# A nanobody against an Fe/B12 periplasmic-binding domain protein

Target, an Fe/B12 periplasmic-binding domain-containing protein from Bacillaceae (possibly a single domain of it): MWQQLQSLLKRNETASVFIFDRGRRLYVMGYTGLPTSLYHSSGFQPGELVKKIIDAEQGYKEITLDLIPDYAGDRIFLLLPENPLSKLATMELMESPLWHSLPAVKNGHAYLVDAVKWNSSDAFTREKLMGVLPRLLGQSP

Starting nanobody (VHH, 115 residues): QVQLVESGGGLVQAGGSLRLSCAASGFTSNTYILYWYRQAPGKEREWVAAILVSSGNAEYADSVKGRFTISRDNAKNTVYLQMNSLKPEDTAVYYCYVNKDGDYWGQGTQVTVSA

Structure prediction before any mutation:
Amino acid sequence: MWQQLQSLLKRNETASVFIFDRGRRLYVMGYTGLPTSLYHSSGFQPGELVKKIIDAEQGYKEITLDLIPDYAGDRIFLLLPENPLSKLATMELMESPLWHSLPAVKNGHAYLVDAVKWNSSDAFTREKLMGVLPRLLGQSP
Amino acid sequence: QVQLVESGGGLVQAGGSLRLSCAASGFTSNTYILYWYRQAPGKEREWVAAILVSSGNAEYADSVKGRFTISRDNAKNTVYLQMNSLKPEDTAVYYCYVNKDGDYWGQGTQVTVSA
């Protein structure tokens, strides 16, 4: 699976995963959820700050919006939660000047994905993700 | 300066309707969420509905889904909360709220629903 996808990736590309939860609180995912499928020796790598979250054995970390540029990788997976207020906060972020200034967004490498479907560590969710990733990653800048 | 002014509250019998307004001024763009909260005496303030003003995307608390509709008129810088099928438990002070470059609350408007 990752071998087929490597033609779509530059060497050592980083990815980051963000989610709003519990209202307008923003989290960057660490070692749980979607990252368990993304971070692979032949796949994406965490950036330095995300690596610190993972090394600290944290599943995720709450951050403020102004820190998004520091945690953002070459590719961004923005999870869309089911919680109503968090869903609106996600949409508000996507309309913000901060979001549009991010290199991953400018390059067409920011993806809005369903949190319920994709932010799980189970084998069924991972299988579904691997089926969809080629299409998502194949979208050119 | 940012200002939020609620209006439209009042006394209504159960089953009736009211429309609340929140006039919002002083914002430089429509990229913000406007929230309605309510607080009954002795209770914590609770979220009721919210709208992303730019797009009109709206979300509701479960307790009001199907009875309340939030909408906006960007030409008038006003957000509305249409409240139908009102129940005595909807009795509260209703506040509009925006968190964009600071926390802004309106003064509140009283809604009283009699049995």

The site is largely helical. The target presents nonpolar Pro84, Leu85, Leu88 and Met91 among charged Lys87, Glu92 and Glu95, with Arg24 on a separate loop. The starting binder meets the helical surface through CDR1, CDR2 and framework residue Trp47. Numbering is sequential along each chain and follows no antibody scheme.

Nothing here is measured in a lab: structures and outcomes alike are computed predictions.

## CDR3 and the Arg24 loop

With N99D, the predicted interaction is reinforced. The binder's Asn99 only grazes the target's Arg24, whereas Asp99 forms a salt bridge with it. The two side chains are nearly the same size, so the gain probably comes from placing a negative charge beside the arginine. This variant becomes the current lead.

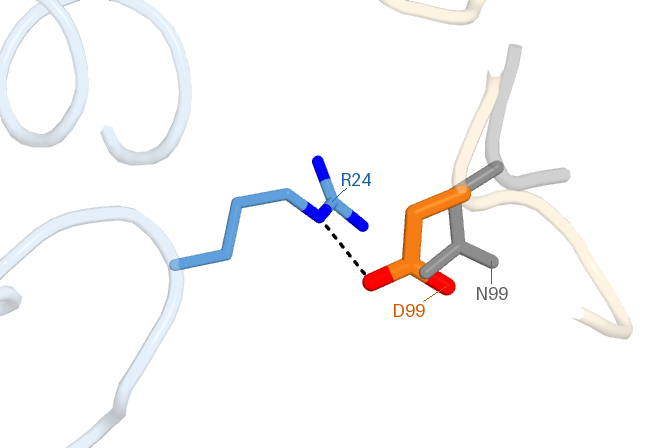
N99D beside the target's Arg24, with the old side chain in gray, the new one in orange and target residues in blue. The close-ups each come from a single predicted structure, whose polar contacts are dashed; some don't hold up in repeat predictions, and the text doesn't count them.

## CDR2 along the helical face

Should L52I be adopted, the target is expected to be held far more weakly. The binder's Leu52 lies against the target's Met91 and Glu92, and with isoleucine the complex cannot be modelled with confidence. Isoleucine is just as large and nonpolar but branches closer to the backbone, which suggests that shape matters here. Leu52 stays.

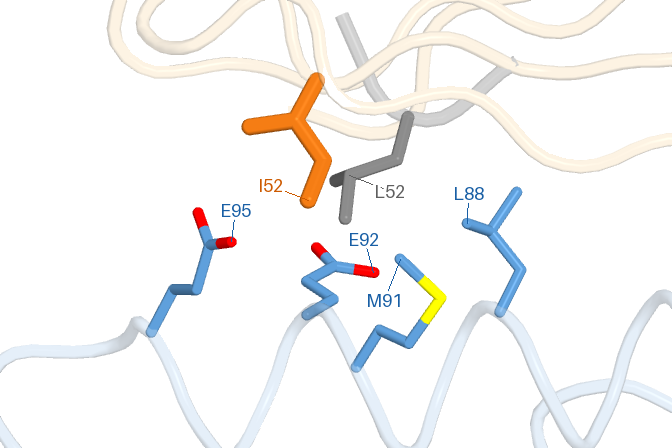
L52I with the target's Leu88, Met91, Glu92 and Glu95.

For N57P, the predicted call is better. Proline keeps the contact that the binder's Asn57 makes with the target's Met91, and nearby the binder's Ser55 gains a hydrogen bond to the target's Glu95. The proline ring restricts the backbone and may hold CDR2 in a shape that presents this serine. The current lead now carries N99D and N57P.

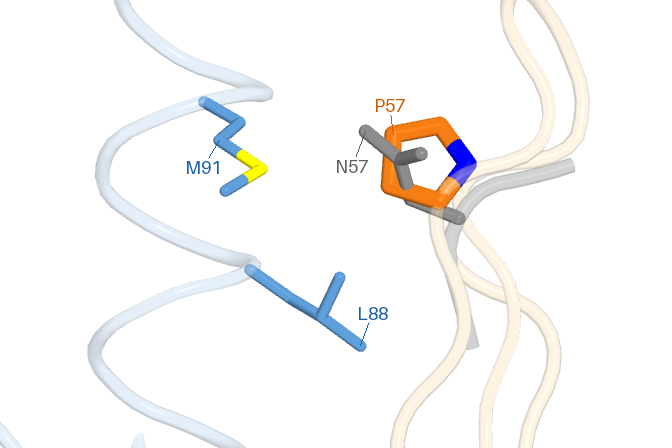
N57P with the target's Leu88 and Met91.

Against the current lead, P57T is predicted to make a poorer binder. Threonine rests on the target's Leu88 instead of Met91, and the bond from the binder's Ser55 to Glu95 disappears. This fits the idea that proline organizes the loop, and Pro57 is kept.

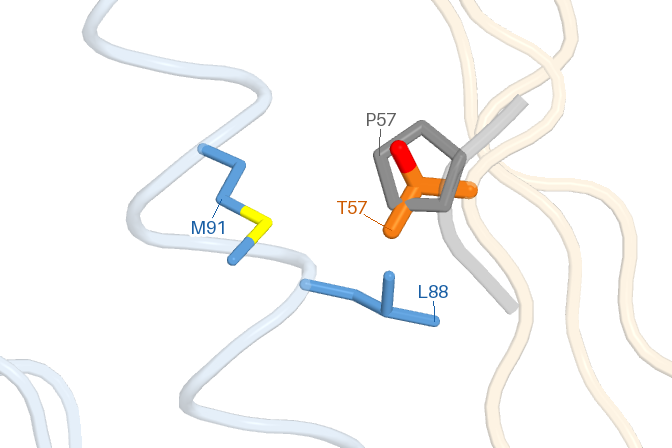
P57T with the target's Leu88 and Met91.

With E59I, the modelled interaction is severely undermined. The binder's Glu59 does two jobs, lying against the target's Pro84 and Leu88 while forming a salt bridge with Lys87. Isoleucine offers nonpolar surface but no charge, a plausible cause of the loss, although the variant yields no reliable structure to confirm it. Glu59 remains.

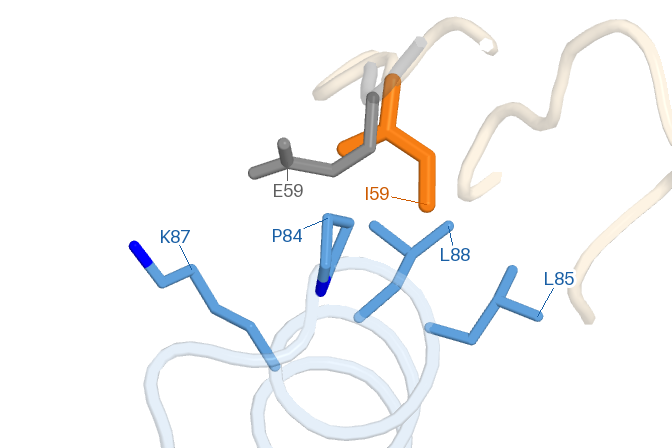
E59I with the target's Pro84, Leu85, Lys87 and Leu88.

Should L52V be adopted, the predicted hold on the target becomes much weaker. In the current lead, the binder's Leu52 reaches the target's Glu95 as well as Met91 and Glu92. Valine is shorter and, like isoleucine, branches early, so it probably cannot span that surface. Its binding position is uncertain, and it is dropped.

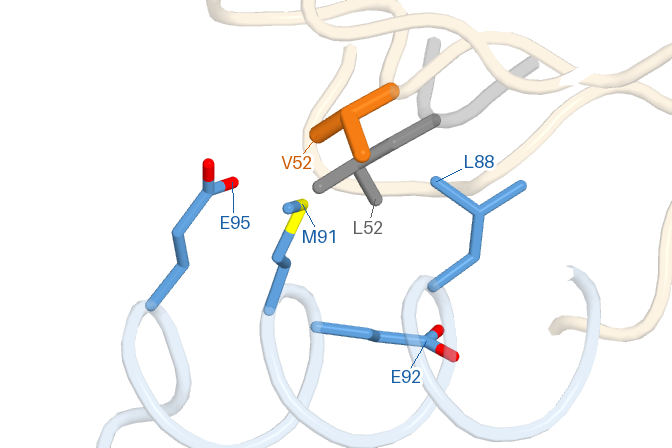
L52V with the target's Leu88, Met91, Glu92 and Glu95.

For A58V, the prediction shows no real difference. Alanine and valine at this binder position both only brush the target's Leu88, so the extra carbons appear to find little to do. The current lead keeps Ala58.

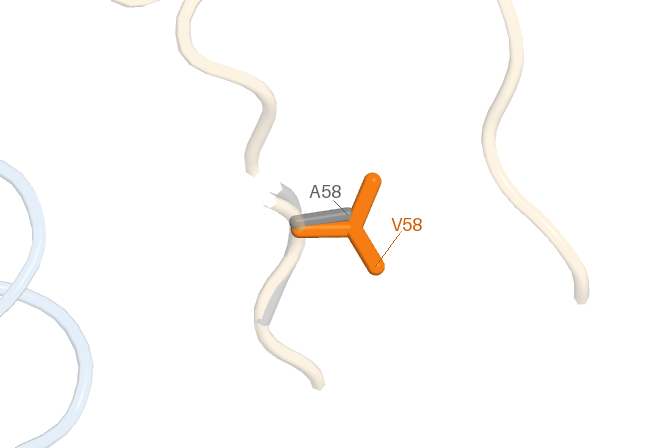
A58V, with no target residue close enough to be drawn.

Against the current lead, L52R is predicted to make a far poorer binder. Arginine might in principle pair with the target's Glu92 or Glu95, but no dependable arrangement of the complex emerges. A long, charged side chain seems a poor substitute for leucine's compact fit beside Met91, and the mutation is discarded.

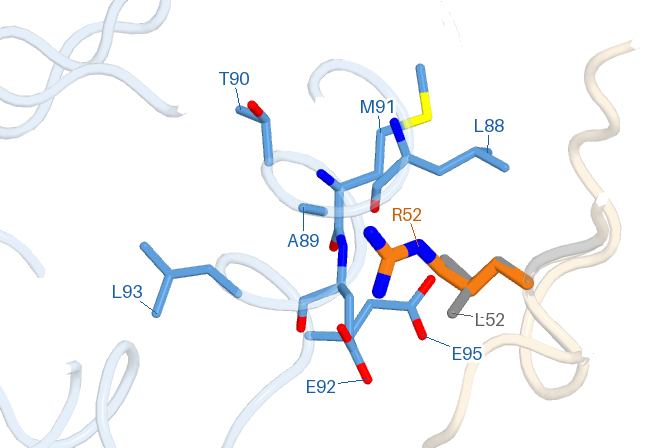
L52R laid onto the earlier design's pose, with target residues including Leu88, Met91, Glu92 and Glu95.

With L52N, the computed interaction is badly undermined, and the binder's placement is left in doubt. Asparagine branches at the same point as leucine but ends in a polar amide. Taken with the isoleucine result, this suggests that the target's surface at Met91 calls for both leucine's shape and its nonpolar character. The current lead is unchanged.

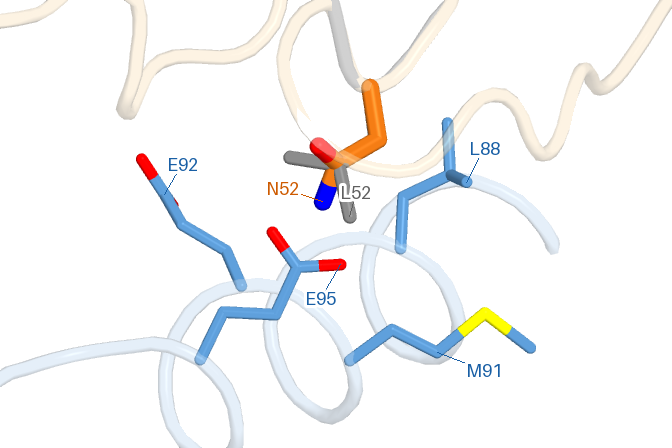
L52N laid onto the earlier design's pose, with the target's Leu88, Met91, Glu92 and Glu95.

## CDR1 and CDR2 from Leu85 to Glu95

Should I33V be adopted, the target is expected to be held about as tightly. Valine preserves both contacts of the binder's Ile33, with the target's Leu88 and Glu92, so isoleucine's extra methyl group appears dispensable. With no gain on offer, Ile33 stays.

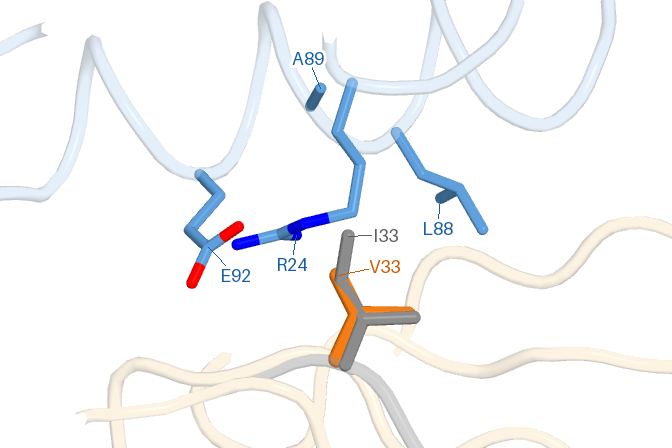
I33V with the target's Arg24, Leu88, Ala89 and Glu92.

For Y35R, the predicted call is far worse. The binder's Tyr35 sets its aromatic ring against the target's Leu85, while the arginine variant has no trustworthy bound structure. Replacing a flat ring with a flexible, charged chain probably suits that leucine poorly, and Tyr35 is retained.

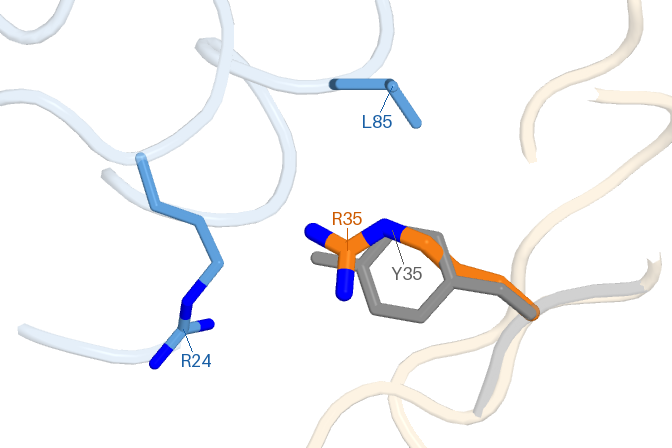
Y35R laid onto the earlier design's pose, with the target's Arg24 and Leu85.

Against the current lead, S54F is predicted to make a much poorer binder. The binder's Ser54 hydrogen-bonds to the target's Glu95, whereas phenylalanine has no hydroxyl and hardly reaches that residue. The binder's Asp99 gains some packing against Arg24, but this apparently cannot make up for the lost bond. Ser54 stays.

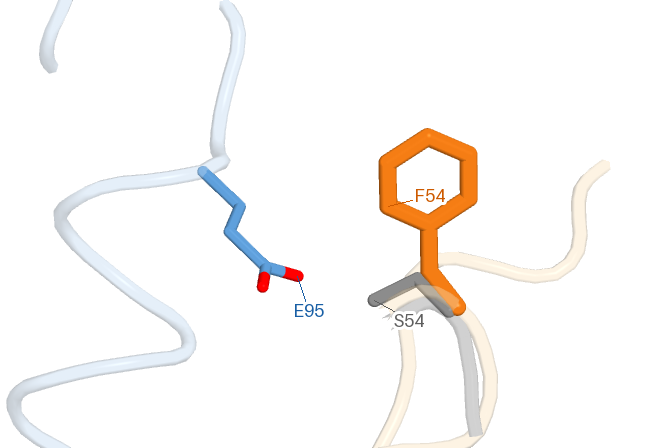
S54F with the target's Glu95.

With L52K, the predicted interaction is sharply undermined, and no convincing complex is obtained. Like arginine, lysine brings a positive charge toward the target's Glu92 and Glu95 without any benefit. The binder's Leu52 probably uses the carbon stems of those glutamates as a packing surface, and it remains in place.

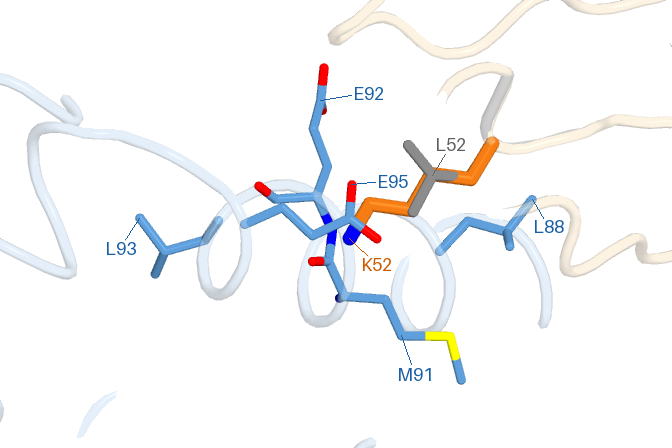
L52K laid onto the earlier design's pose, with the target's Leu88, Met91, Glu92, Leu93 and Glu95.

Should P57V be adopted, the modelled hold on the target is weaker. Valine behaves as threonine does: it contacts the target's Leu88 instead of Met91, and the binder's Ser55 loses its bond to Glu95. Since a polar and a nonpolar replacement give the same result, proline's advantage probably lies in its backbone geometry. Pro57 is kept.

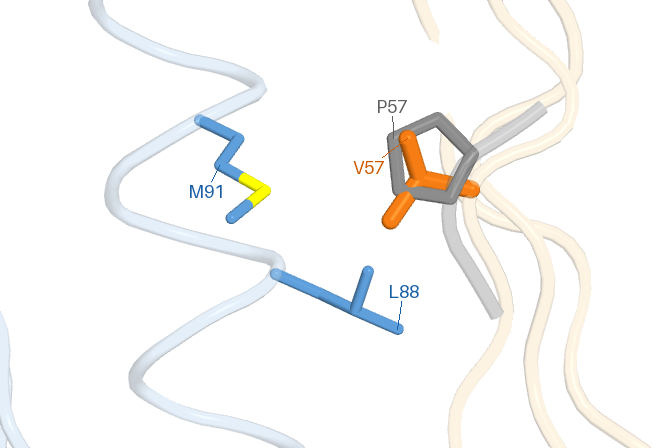
P57V with the target's Leu88 and Met91.

## Around the helical face's charged residues

For T31I, the predicted call is better. In the current lead, the binder's Thr31 only skims the target's Glu92 and Glu95, while isoleucine settles against Glu95. The larger nonpolar side chain probably covers the glutamate's carbon stem and leaves its carboxylate free for the CDR2 serines. T31I joins N99D and N57P in the current lead.

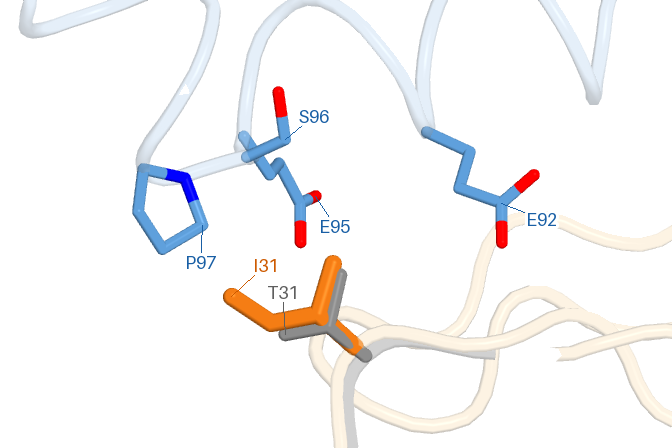
T31I with the target's Glu92, Glu95, Ser96 and Pro97.

Against the current lead, Y32K is predicted to make a far poorer binder. Lysine makes fuller contact with the target's Glu92 than the binder's Tyr32 does, but forms no salt bridge, and neighboring Ile31 loses its packing on Glu95. The tyrosine may support the shape of CDR1, though these contacts alone do not explain so large a drop. Tyr32 stays.

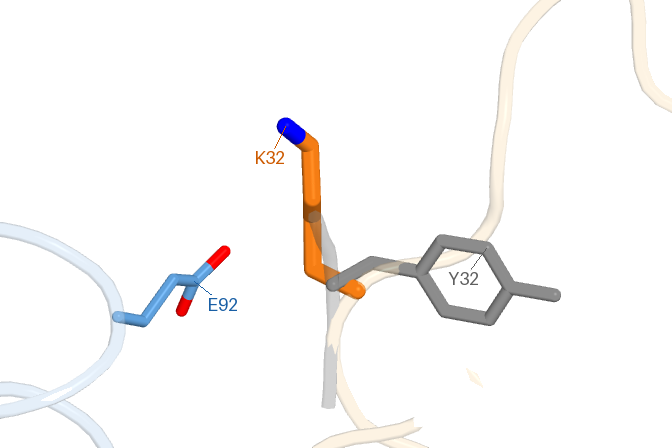
Y32K with the target's Glu92.

With E59W, the computed interaction is heavily undermined, and the model cannot place the binder reliably. Tryptophan offers ample surface for the target's Pro84 and Leu88 but, like isoleucine, no charge for Lys87. Both results point to the salt bridge, although poor fit may also contribute. Glu59 is retained.

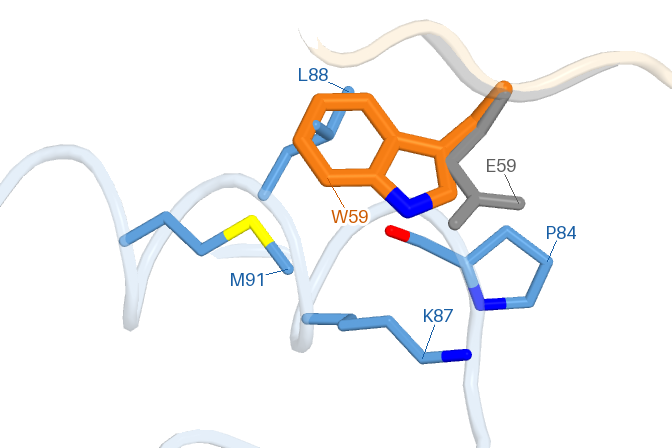
E59W laid onto the earlier design's pose, with the target's Pro84, Lys87, Leu88 and Met91.

Should L52H be adopted, the target is expected to be held far more weakly. Histidine's flat, polar ring probably cannot reproduce the fit of the binder's Leu52 across the target's Met91, Glu92 and Glu95. It too gives no credible bound structure, and leucine is kept.

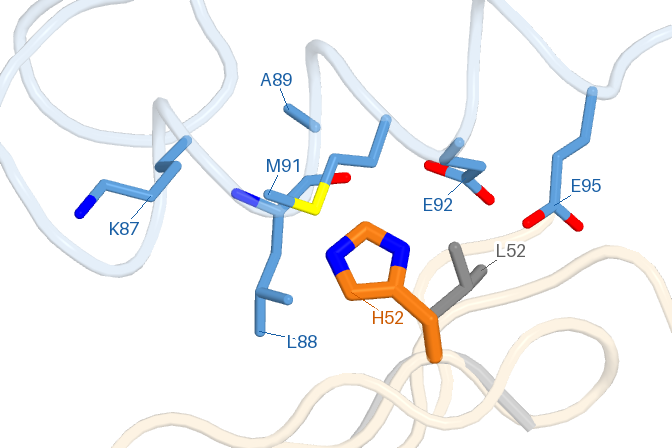
L52H laid onto the earlier design's pose, with target residues including Leu88, Met91, Glu92 and Glu95.

## The assembled interface

The best design overall carries T31I, N57P and N99D: QVQLVESGGGLVQAGGSLRLSCAASGFTSNIYILYWYRQAPGKEREWVAAILVSSGPAEYADSVKGRFTISRDNAKNTVYLQMNSLKPEDTAVYYCYVDKDGDYWGQGTQVTVSA

It is predicted to bind far better than the starting nanobody, although confidence in the modelled interface is only moderate.

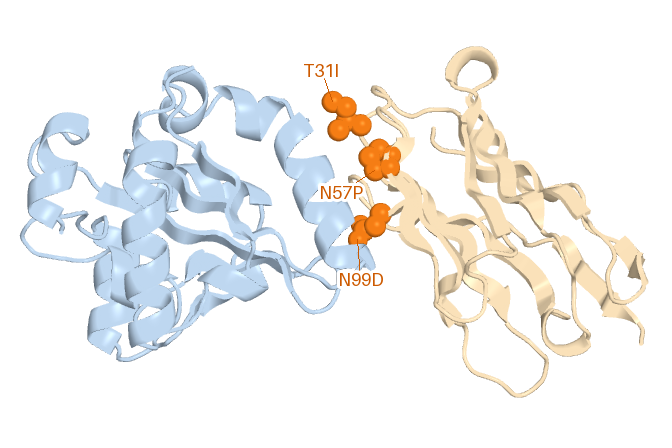
The whole final complex, with the target in pale blue, the binder in pale orange and the side chains that differ from the start as orange spheres.

## What this target wants from a binder

The predictions favor a closely fitted nonpolar center. The binder's Leu52 covers the target's Met91, Glu92 and Glu95, and every replacement tried, nonpolar, polar or positively charged, is far worse. Tyr35 supplies an aromatic ring for the target's Leu85, alongside Trp47, which also meets Pro84 but is untested. Binder position 33 accepts isoleucine or valine against Leu88 and Glu92, and peripheral position 58 accepts alanine or valine.

Around that center, they favor acidic partners for the target's basic residues: Asp99 for Arg24 and Glu59 for Lys87. The target's Glu95 is best served by hydrogen bonds from Ser54 and Ser55 and by nonpolar contact from Ile31. Proline is preferred at binder position 57, where it meets Met91 and probably positions Ser55.

The predictions argue against trading Glu59 or Ser54 for large nonpolar residues, and against threonine or valine in place of Pro57. They also discourage adding positive charge simply because the target displays glutamates, since every lysine or arginine tried, at binder positions 32, 35 and 52, brings a large predicted loss.